Q: A phenylalanine juts from a helix of precorrin-2 dehydrogenase, beside a strand that pairs with a 68-residue minibinder.

The target is: MLIVDLHLKGNLVIVIGSGNEGMKKVNSLLTQDCKILVISNKSNSQIERYVKQGKIQFKKTKLNDASFLLKYKPYLVMATTSDRTLNRKIVEKARRMKSYAYASDDPEVSDFAHPSVINIADTVQVAVSTGGSSPAMARKIRLKVESFLKKNISSEDIYQIKLQKFARFEAKQVLSTQLDRKKFLYSVMNDKHVKELLKEEKYKMTQTRVKKMLKEWS

The starting binder is: MLLIDVYDDEDGTWYFYLETYGNPAFIKFMLKLRRKLREWAKENNMDFEATFTSGPRSELRVIIKPKQ

Predicted starting complex, target first:
């Protein structure tokens, strides 16, 4: 059991499942002044009453996997279905979305290996999910997304990202405040000389330029 | 790190979630992708909606859905 001092006021809490465990969580949440959304493949009379009273929102959804969560911006997701595998997928997805997550049938929360993840230069990580059940269709959609990303991610974009990592490392050694380091990093990103060097693929010279800029920073 | 999570829904709606922490180049790149996704939606005659939240963790949510 996760004992947390959560600040739920005004935040969205999603409860997945409308069985006994799900309704226990809803009833507990009603005292917390949070926004409550129940998502399930079926309703019940208590849900209908709460919706009529304006206390909760309900969304009827086929629960094939956890990808439907991308439609929302939850603060806390509570997985309460009888399907342990689905509950674990829900927890994993919610954690990727930086939401707190809880599974009522498994008090231990574990990380699952991500499905196929596109890794671009160890700096950009892309995960693609589908609402469809066809493996062939899912593969086709994934390839379409990969093609779009490869077309719109240039080598200049990758090198700018790498240069910012270098610049951040260098700035941490001489600039004491996070605000100063942030201002410096923006100046590097906007520097015309850095942009010109990146277009000419003169990457070591961009590092030299960054070091000069840092020495002159005040 | 720039994290990109993509979901395609049964009704043809695409959801994009992009997230990064404080690196100006990641934020600029995330906003470039928003522009490119808007162009893609227009090319495919789809509606485009986006929400950007700036902070220690910057987030971009994009919804691209069929016109109905």
């Amino acid at each position: 059991m996760l004992i947390v001092d959560l600040h739920l006021k005004g935040n969205l809490v999603i409860v997945i499942g409308s069985g006994n465990e799900g309704m226990k969580k809803v009833n507990s949440l009603l005292t917390q002044d949070c926004k409550i959304l129940v998502i399930s493949n079926k309703s019940n009379s208590q849900i209908e009453r709460y919706v009529k009273q304006g206390k909760i929102q309900f969304k009827k959804t086929k629960l094939n996997d956890a990808s439907f969560l991308l439609k929302y911006k939850p603060y806390l997701v509570m997985a309460t279905t009888s399907d342990r595998t689905l509950n674990r997928k829900i927890v994993e997805k919610a954690r990727r979305m930086k939401s707190y997550a809880y599974a009522s049938d498994d008090p231990e929360v574990s990380d699952f290996a991500h499905p196929s993840v596109i890794n671009i230069a160890d700096t950009v990580q892309v995960a693609v999910s589908t609402g469809g059940s066809s493996p062939a269709m899912a593969r086709k959609i994934r390839l379409k997304v990969e093609s779009f990303l490869k077309k719109n991610i240039s080598s200049e974009d990758i090198y700018q990202i790498k240069l910012q990592k270098f610049a951040r490392f260098e700035a941490k050694q001489v600039l004491s405040t996070q605000l100063d380091r942030k201002k410096f990093l923006y100046s590097v990103m906007n520097d015309k000389h850095v942009k010109e060097l990146l277009k000419e693929e003169k990457y070591k010279m961009t590092q030299t330029r960054v070091k000069k800029m840092l020495k002159e920073w005040s | 790190m720039l994290l990109i999570d993509v979901y395609d829904d049964e009704d043809g709606t695409w959801y994009f979630y992009l997230e990064t922490y404080g690196n100006p180049a990641f934020i600029k790149f995330m906003l470039k992708l928003r522009r490119k996704l808007r162009e893609w939606a227009k090319e495919n005659n789809m509606d485009f909606e986006a929400t950007f939240t700036s902070g220690p963790r910057s987030e971009l949510r994009v919804i691209i859905k069929p016109k109905q």

How are its mutants judged?

A: Each is built on the best design so far and compared with it. All structures and binding effects here are computed predictions, not experimental findings.

Q: Binder Arg61 hydrogen-bonds to the backbone of target Leu70 and Tyr72. Does glutamine in its place reduce affinity?

A: No, predicted affinity seems steady. Glutamine makes no lasting contact, so those bonds look dispensable. Arg61 stays.

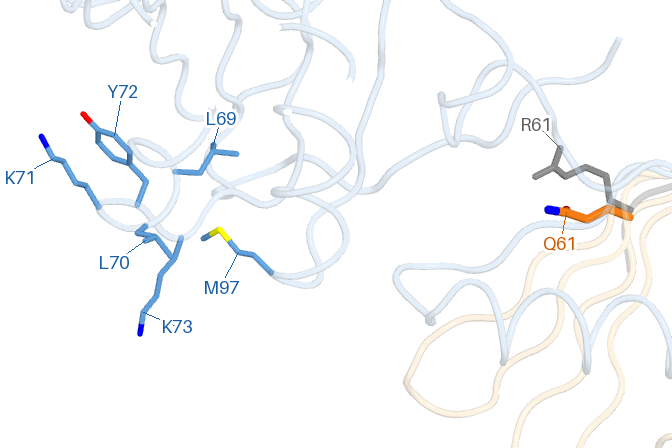
Glutamine in place of Arg61 near target Leu70 and Tyr72, with the old side chain gray, the new one orange and target residues blue. Each close-up shows one of several predicted models, with close polar atoms joined by dashes; the text goes by what most predictions agree on, which may be fewer bonds.

Q: Binder Met1 touches target residues 123 to 125, Tyr15 touches target Leu70 and Lys71, and Ala25 touches target Gln160, Ile161 and Gln164. Is the binder improved by histidine, phenylalanine and threonine in their respective places?

A: It appears not; predicted binding worsens. No reliable bound arrangement emerges, so contacts cannot explain the loss.

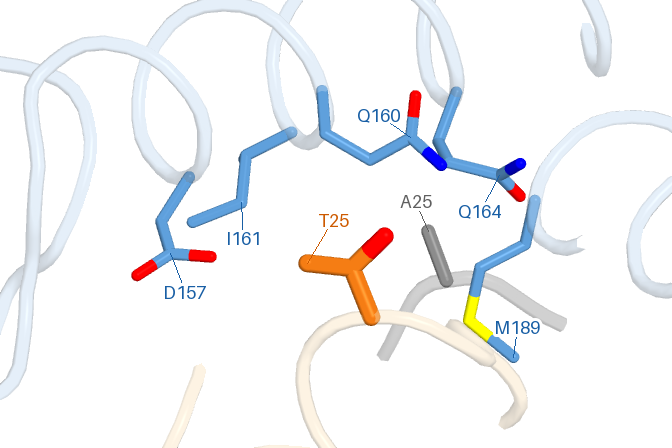
Threonine in place of Ala25, near target Gln160, Ile161 and Gln164.

Q: Binder Asp5 forms a salt bridge with target Lys93, while Phe26 meets target Thr123 and Ile161, and Phe29 meets target Ile153 and Asp157. With leucine, isoleucine and arginine in their respective places, would the complex be more or less stable?

A: Less stable, by prediction. The binder's placement becomes uncertain, and no single mutation can be blamed.

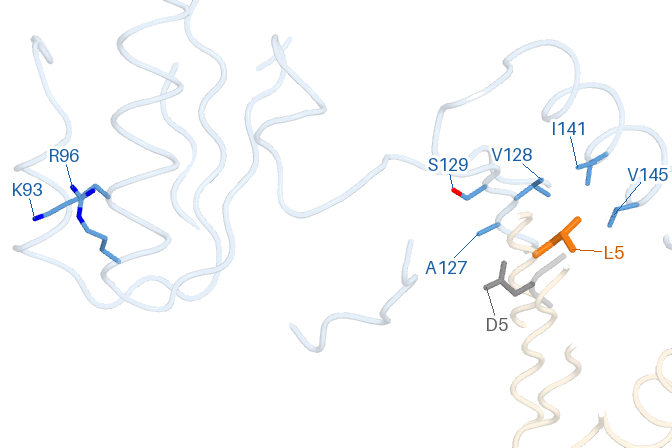
Leucine in place of Asp5, near target Lys93 and Ala127.

Q: If the binder carried only leucine in place of Phe29, against target Ile153 and Asp157, would binding get stronger?

A: Yes, it is predicted to get much stronger, and this becomes the best design so far. Leucine keeps both contacts, while binder Ile4 reaches target Leu149 and binder Leu33 reaches target Ile153. A compact hydrophobic side chain probably lets its neighbors settle closer.

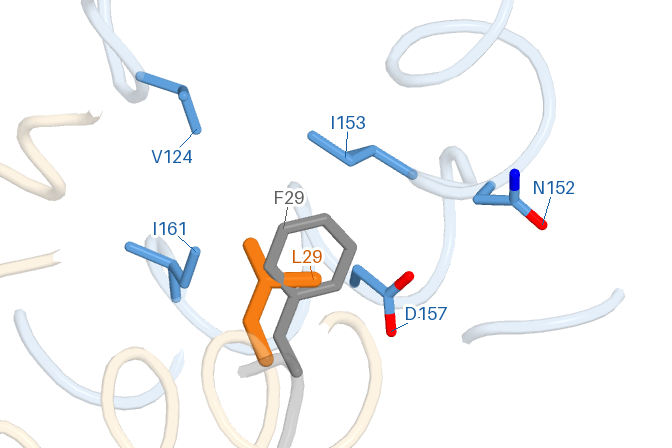
Leucine in place of Phe29, near target Ile153 and Asp157.

Q: Binder Met1 lies along the target strand, Tyr17 contacts target Leu70 and Arg96, and Arg61 bonds to target backbone. Do glutamine, aspartate and lysine in their respective places reduce affinity?

A: Yes, modelled affinity decreases. The binder docks differently, with Gln1 bonded to target Gly131, Asp17 paired with target Arg168 and Lys172, and Lys61 disengaged. Together, the mutations may undermine the original fit.

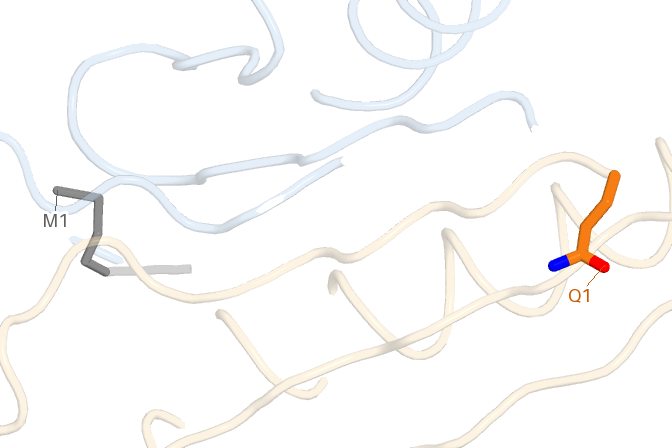
Glutamine in place of Met1, with the old binder laid onto the new pose and no target residue close enough to draw.

Q: Besides Met1 on that strand, binder Tyr7 rests against target Ser67, Phe68 and residues 129 to 131, and Lys36 against target Phe148 and Asn152. Is the binder improved by tyrosine in place of Met1, tryptophan in place of Tyr7 and methionine in place of Lys36?

A: It appears not; predicted binding worsens sharply. Met36 keeps its partners, but Tyr1 disengages and Trp7 only grazes target Gly131. The binder shifts and its Leu2 loses backbone bonds to target Thr123 and Gln125, suggesting frayed strand pairing.

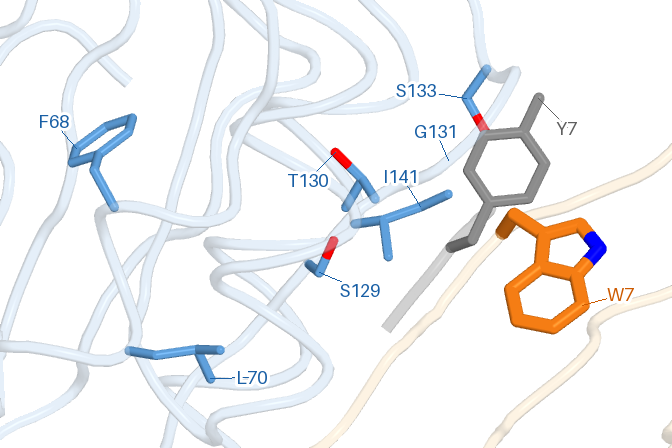
Tryptophan in place of Tyr7, near target Phe68 and Gly131.

Q: Binder Pro24 touches target Tyr186 and Met189. With valine in its place, would the complex be more or less stable?

A: About equally stable, as modelled. Valine keeps both contacts and adds target Gln164, apparently an equivalent nonpolar fit. Pro24 stays.

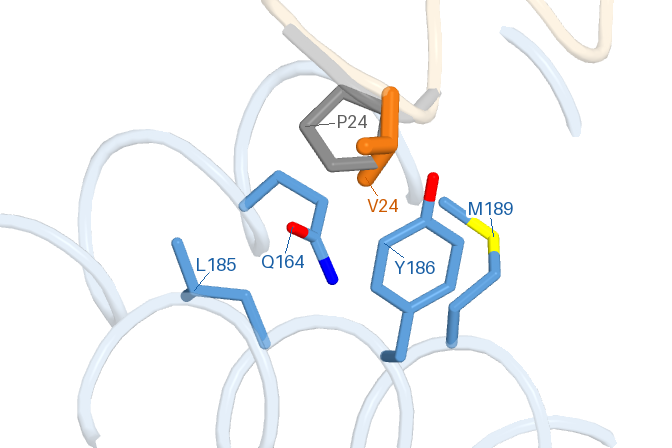
Valine in place of Pro24, near target Gln164, Tyr186 and Met189.

Q: Binder Phe26 leans on target Thr123 and Ile161. Would alanine in its place strengthen binding?

A: Yes, predicted binding strengthens, and the mutation is kept. Alanine touches only Ile161, whose backbone gains a hydrogen bond from binder Asn23. Although a few contacts disappear elsewhere, removing the ring may seat the binder's helix better.

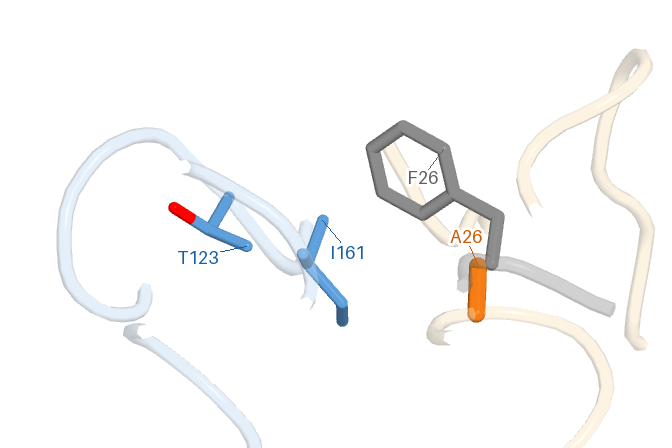
Alanine in place of Phe26, near target Thr123 and Ile161.

Q: Binder Asp8 pairs through its backbone with target Ser129 and Gly131, Trp14 covers target Ile141 and Val145, and Arg57 sits near the like charge of target Lys98. Does tyrosine in place of all three reduce affinity?

A: No, computed affinity seems steady. Tyr8 keeps the backbone bonds, Tyr14 loses Val145, and Tyr57 rests on Lys98. Gains and losses may cancel, and none is kept.

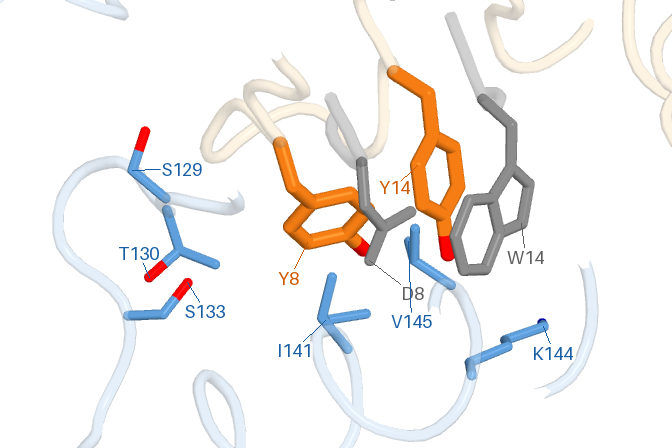
Tyrosines in place of Asp8 and Trp14, near target Ser129, Ile141 and Val145.

Q: Binder Leu29 touches target Ile153 and Asp157. Is the design improved by methionine in its place?

A: It appears not; predicted binding worsens, although methionine also reaches target Ile161. Branched leucine may fit better than either a flexible chain or a bulky ring.

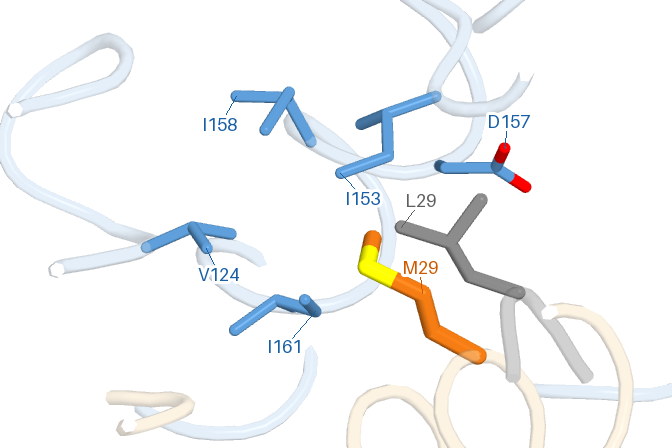
Methionine in place of Leu29, near target Ile153, Asp157 and Ile161.

Q: Binder Pro24 now touches target Gln164, Leu185, Tyr186 and Met189. With leucine in its place, would the complex be more or less stable?

A: About equally stable, by prediction, so proline stays. Leucine keeps all but Gln164, suggesting that this patch accepts various nonpolar shapes.

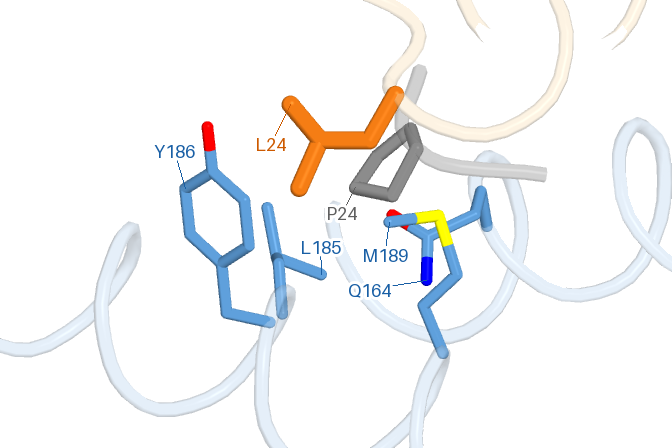
Leucine in place of Pro24, near target Leu185, Tyr186 and Met189.

Q: Binder Leu3 lies against target Gln125. Would asparagine in its place strengthen binding?

A: No, binding is expected to stay about the same. Asparagine hardly reaches Gln125, so that contact probably matters little. Leu3 stays.

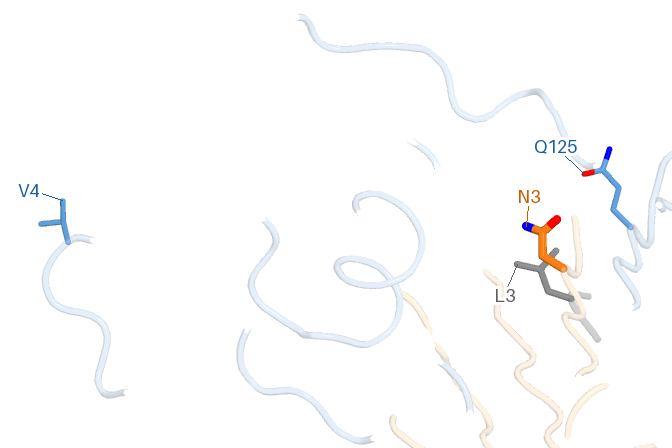
Asparagine in place of Leu3, near target Val4 and Gln125.

Q: Binder Asp8 pairs with the target strand, Glu10 touches target Gly131, and Pro24 meets the patch around target Tyr186. Do lysine, asparagine and leucine in their respective places reduce affinity?

A: No, predicted affinity increases, and all three are carried forward. Lys8 keeps the backbone pairing, Asn10 adds a hydrogen bond to the Gly131 backbone, and Leu24 covers the patch. Leucine alone makes no difference, so the gain probably involves position 8, position 10 or the combination.

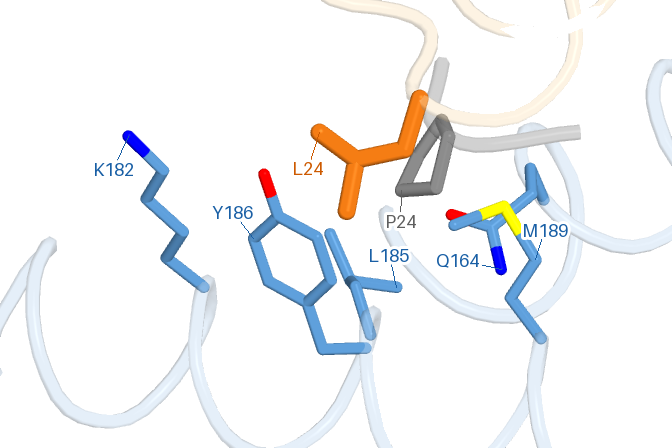
Leucine in place of Pro24, near target Lys182, Leu185, Tyr186 and Met189.

Q: Binder Glu19 forms a salt bridge with target Arg96. Is the design improved by lysine in its place?

A: It appears not; modelled binding is unchanged. The bridge vanishes, perhaps cheaply because water competes for such charges. Glu19 stays.

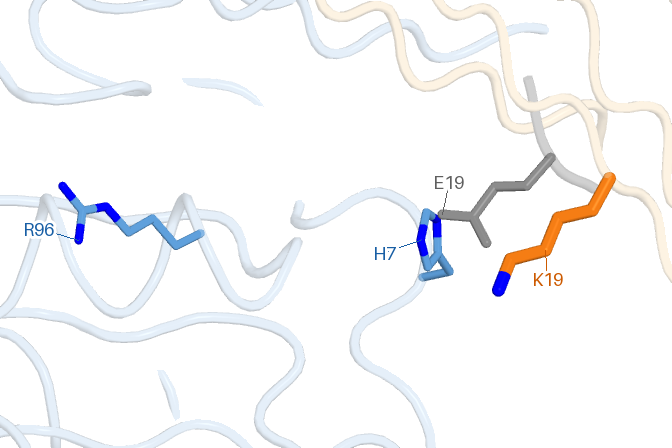
Lysine in place of Glu19, near target His7 and Arg96.

Q: Binder Tyr15 rests on target Leu70 and Lys71. With arginine in its place, would the complex be more or less stable?

A: About equally stable, as computed. Arginine finds no consistent partner, suggesting that the ring contributes little. Tyr15 stays.

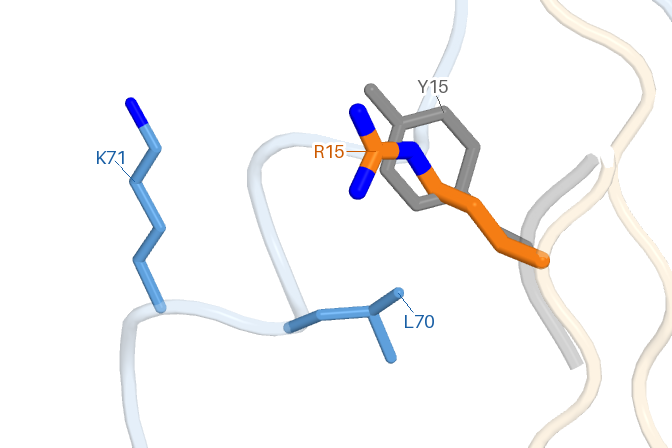
Arginine in place of Tyr15, near target Leu70 and Lys71.

Q: Binder Leu3 touches target Gln125, while Glu19 and Arg57 both engage target Arg96. Would aspartate, asparagine and serine in their respective places strengthen binding?

A: No, it is predicted to weaken greatly. All three lose contact and the binder shifts, breaking its Leu2 backbone bond to target Gln125 and its Asp5 bridge to target Lys93. Aspartate's poor fit in strands or the release of Arg96 could contribute, but neither is isolated.

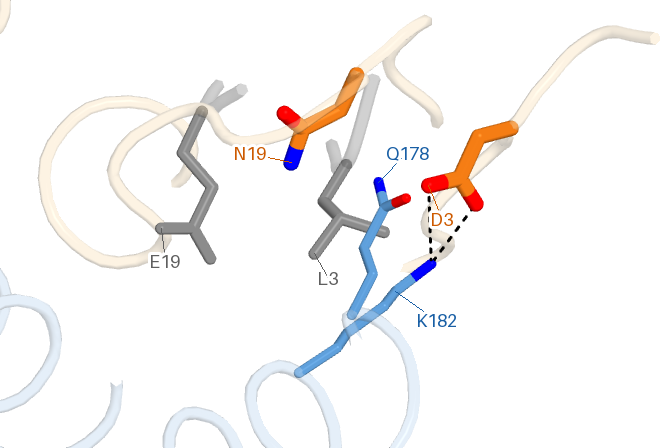
Aspartate in place of Leu3 and asparagine in place of Glu19, with the old binder laid onto the new pose and target Gln178 and Lys182 drawn.

Q: Binder Trp40 lies against target Lys144 and Phe148. Does glutamine in its place reduce affinity?

A: No, predicted affinity seems steady. Glutamine still touches Phe148, which may be enough. Trp40 stays.

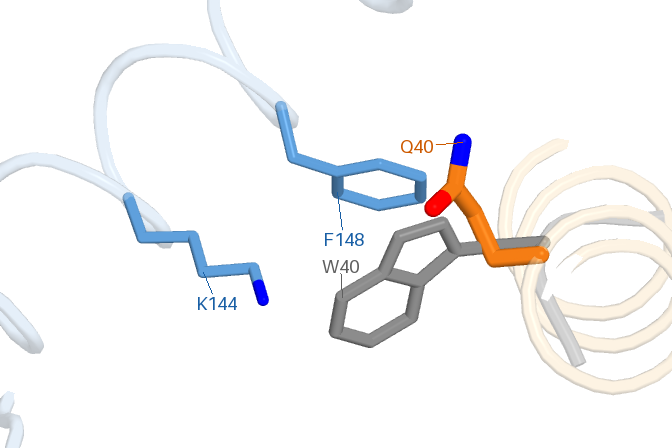
Glutamine in place of Trp40, near target Lys144 and Phe148.

Q: Is the binder improved by threonine in place of Leu3, which contacts target Gln125?

A: It appears not; computed binding is unchanged, and leucine stays. Threonine only brushes Gln125, again suggesting a minor contact.

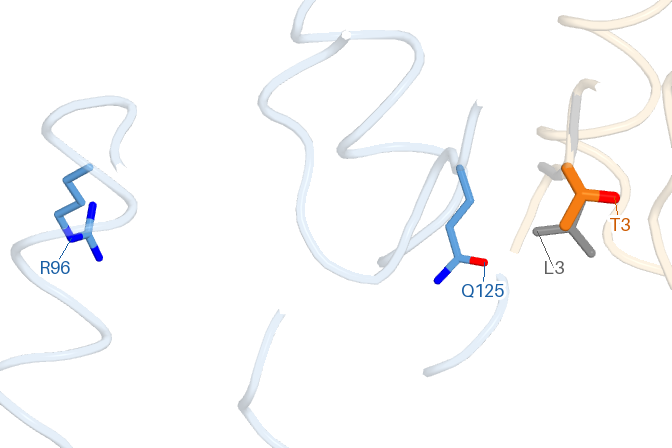
Threonine in place of Leu3, near target Arg96 and Gln125.

Q: Which design is best overall?

A: The one carrying Lys8, Asn10, Leu24, Ala26 and Leu29. It is predicted to bind far better than the start, with a confidently modelled interface.

Its sequence is: MLLIDVYKDNDGTWYFYLETYGNLAAIKLMLKLRRKLREWAKENNMDFEATFTSGPRSELRVIIKPKQ

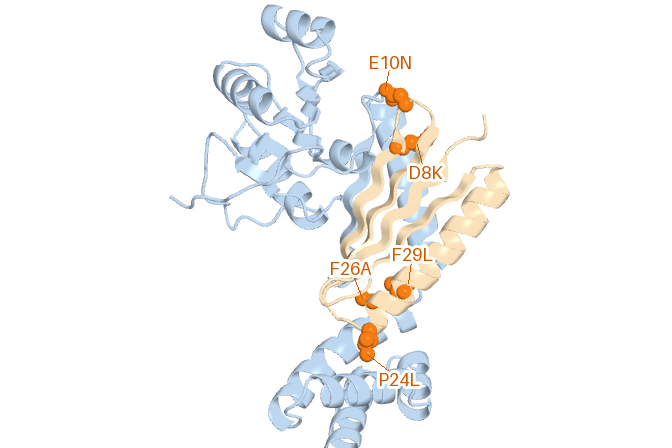
The final complex, with the target pale blue, the binder pale orange and side chains that differ from the start as orange spheres.

Q: What does this target want from a binder?

A: The predictions favor a strand whose positions 2, 4, 6 and 8 pair with the target backbone from Thr123 to Gly131, with hydrophobic Ile4 and Val6 tucked against the target and Tyr7 beside target Phe68.

On the binder's helix, the clearest preferences are small alanine at 26, facing target Ile161, and compact leucine at 29, facing target Ile153. Binder position 24 accepts several nonpolar side chains, and Lys8, Asn10 and Leu24 are favored as a set. Positions 3, 15, 19, 40 and 61 each tolerate the single mutations tried.

The predictions argue against phenylalanine at 26 or 29, methionine at 29, and combinations that loosen the strand pairing or strip several peripheral contacts at once.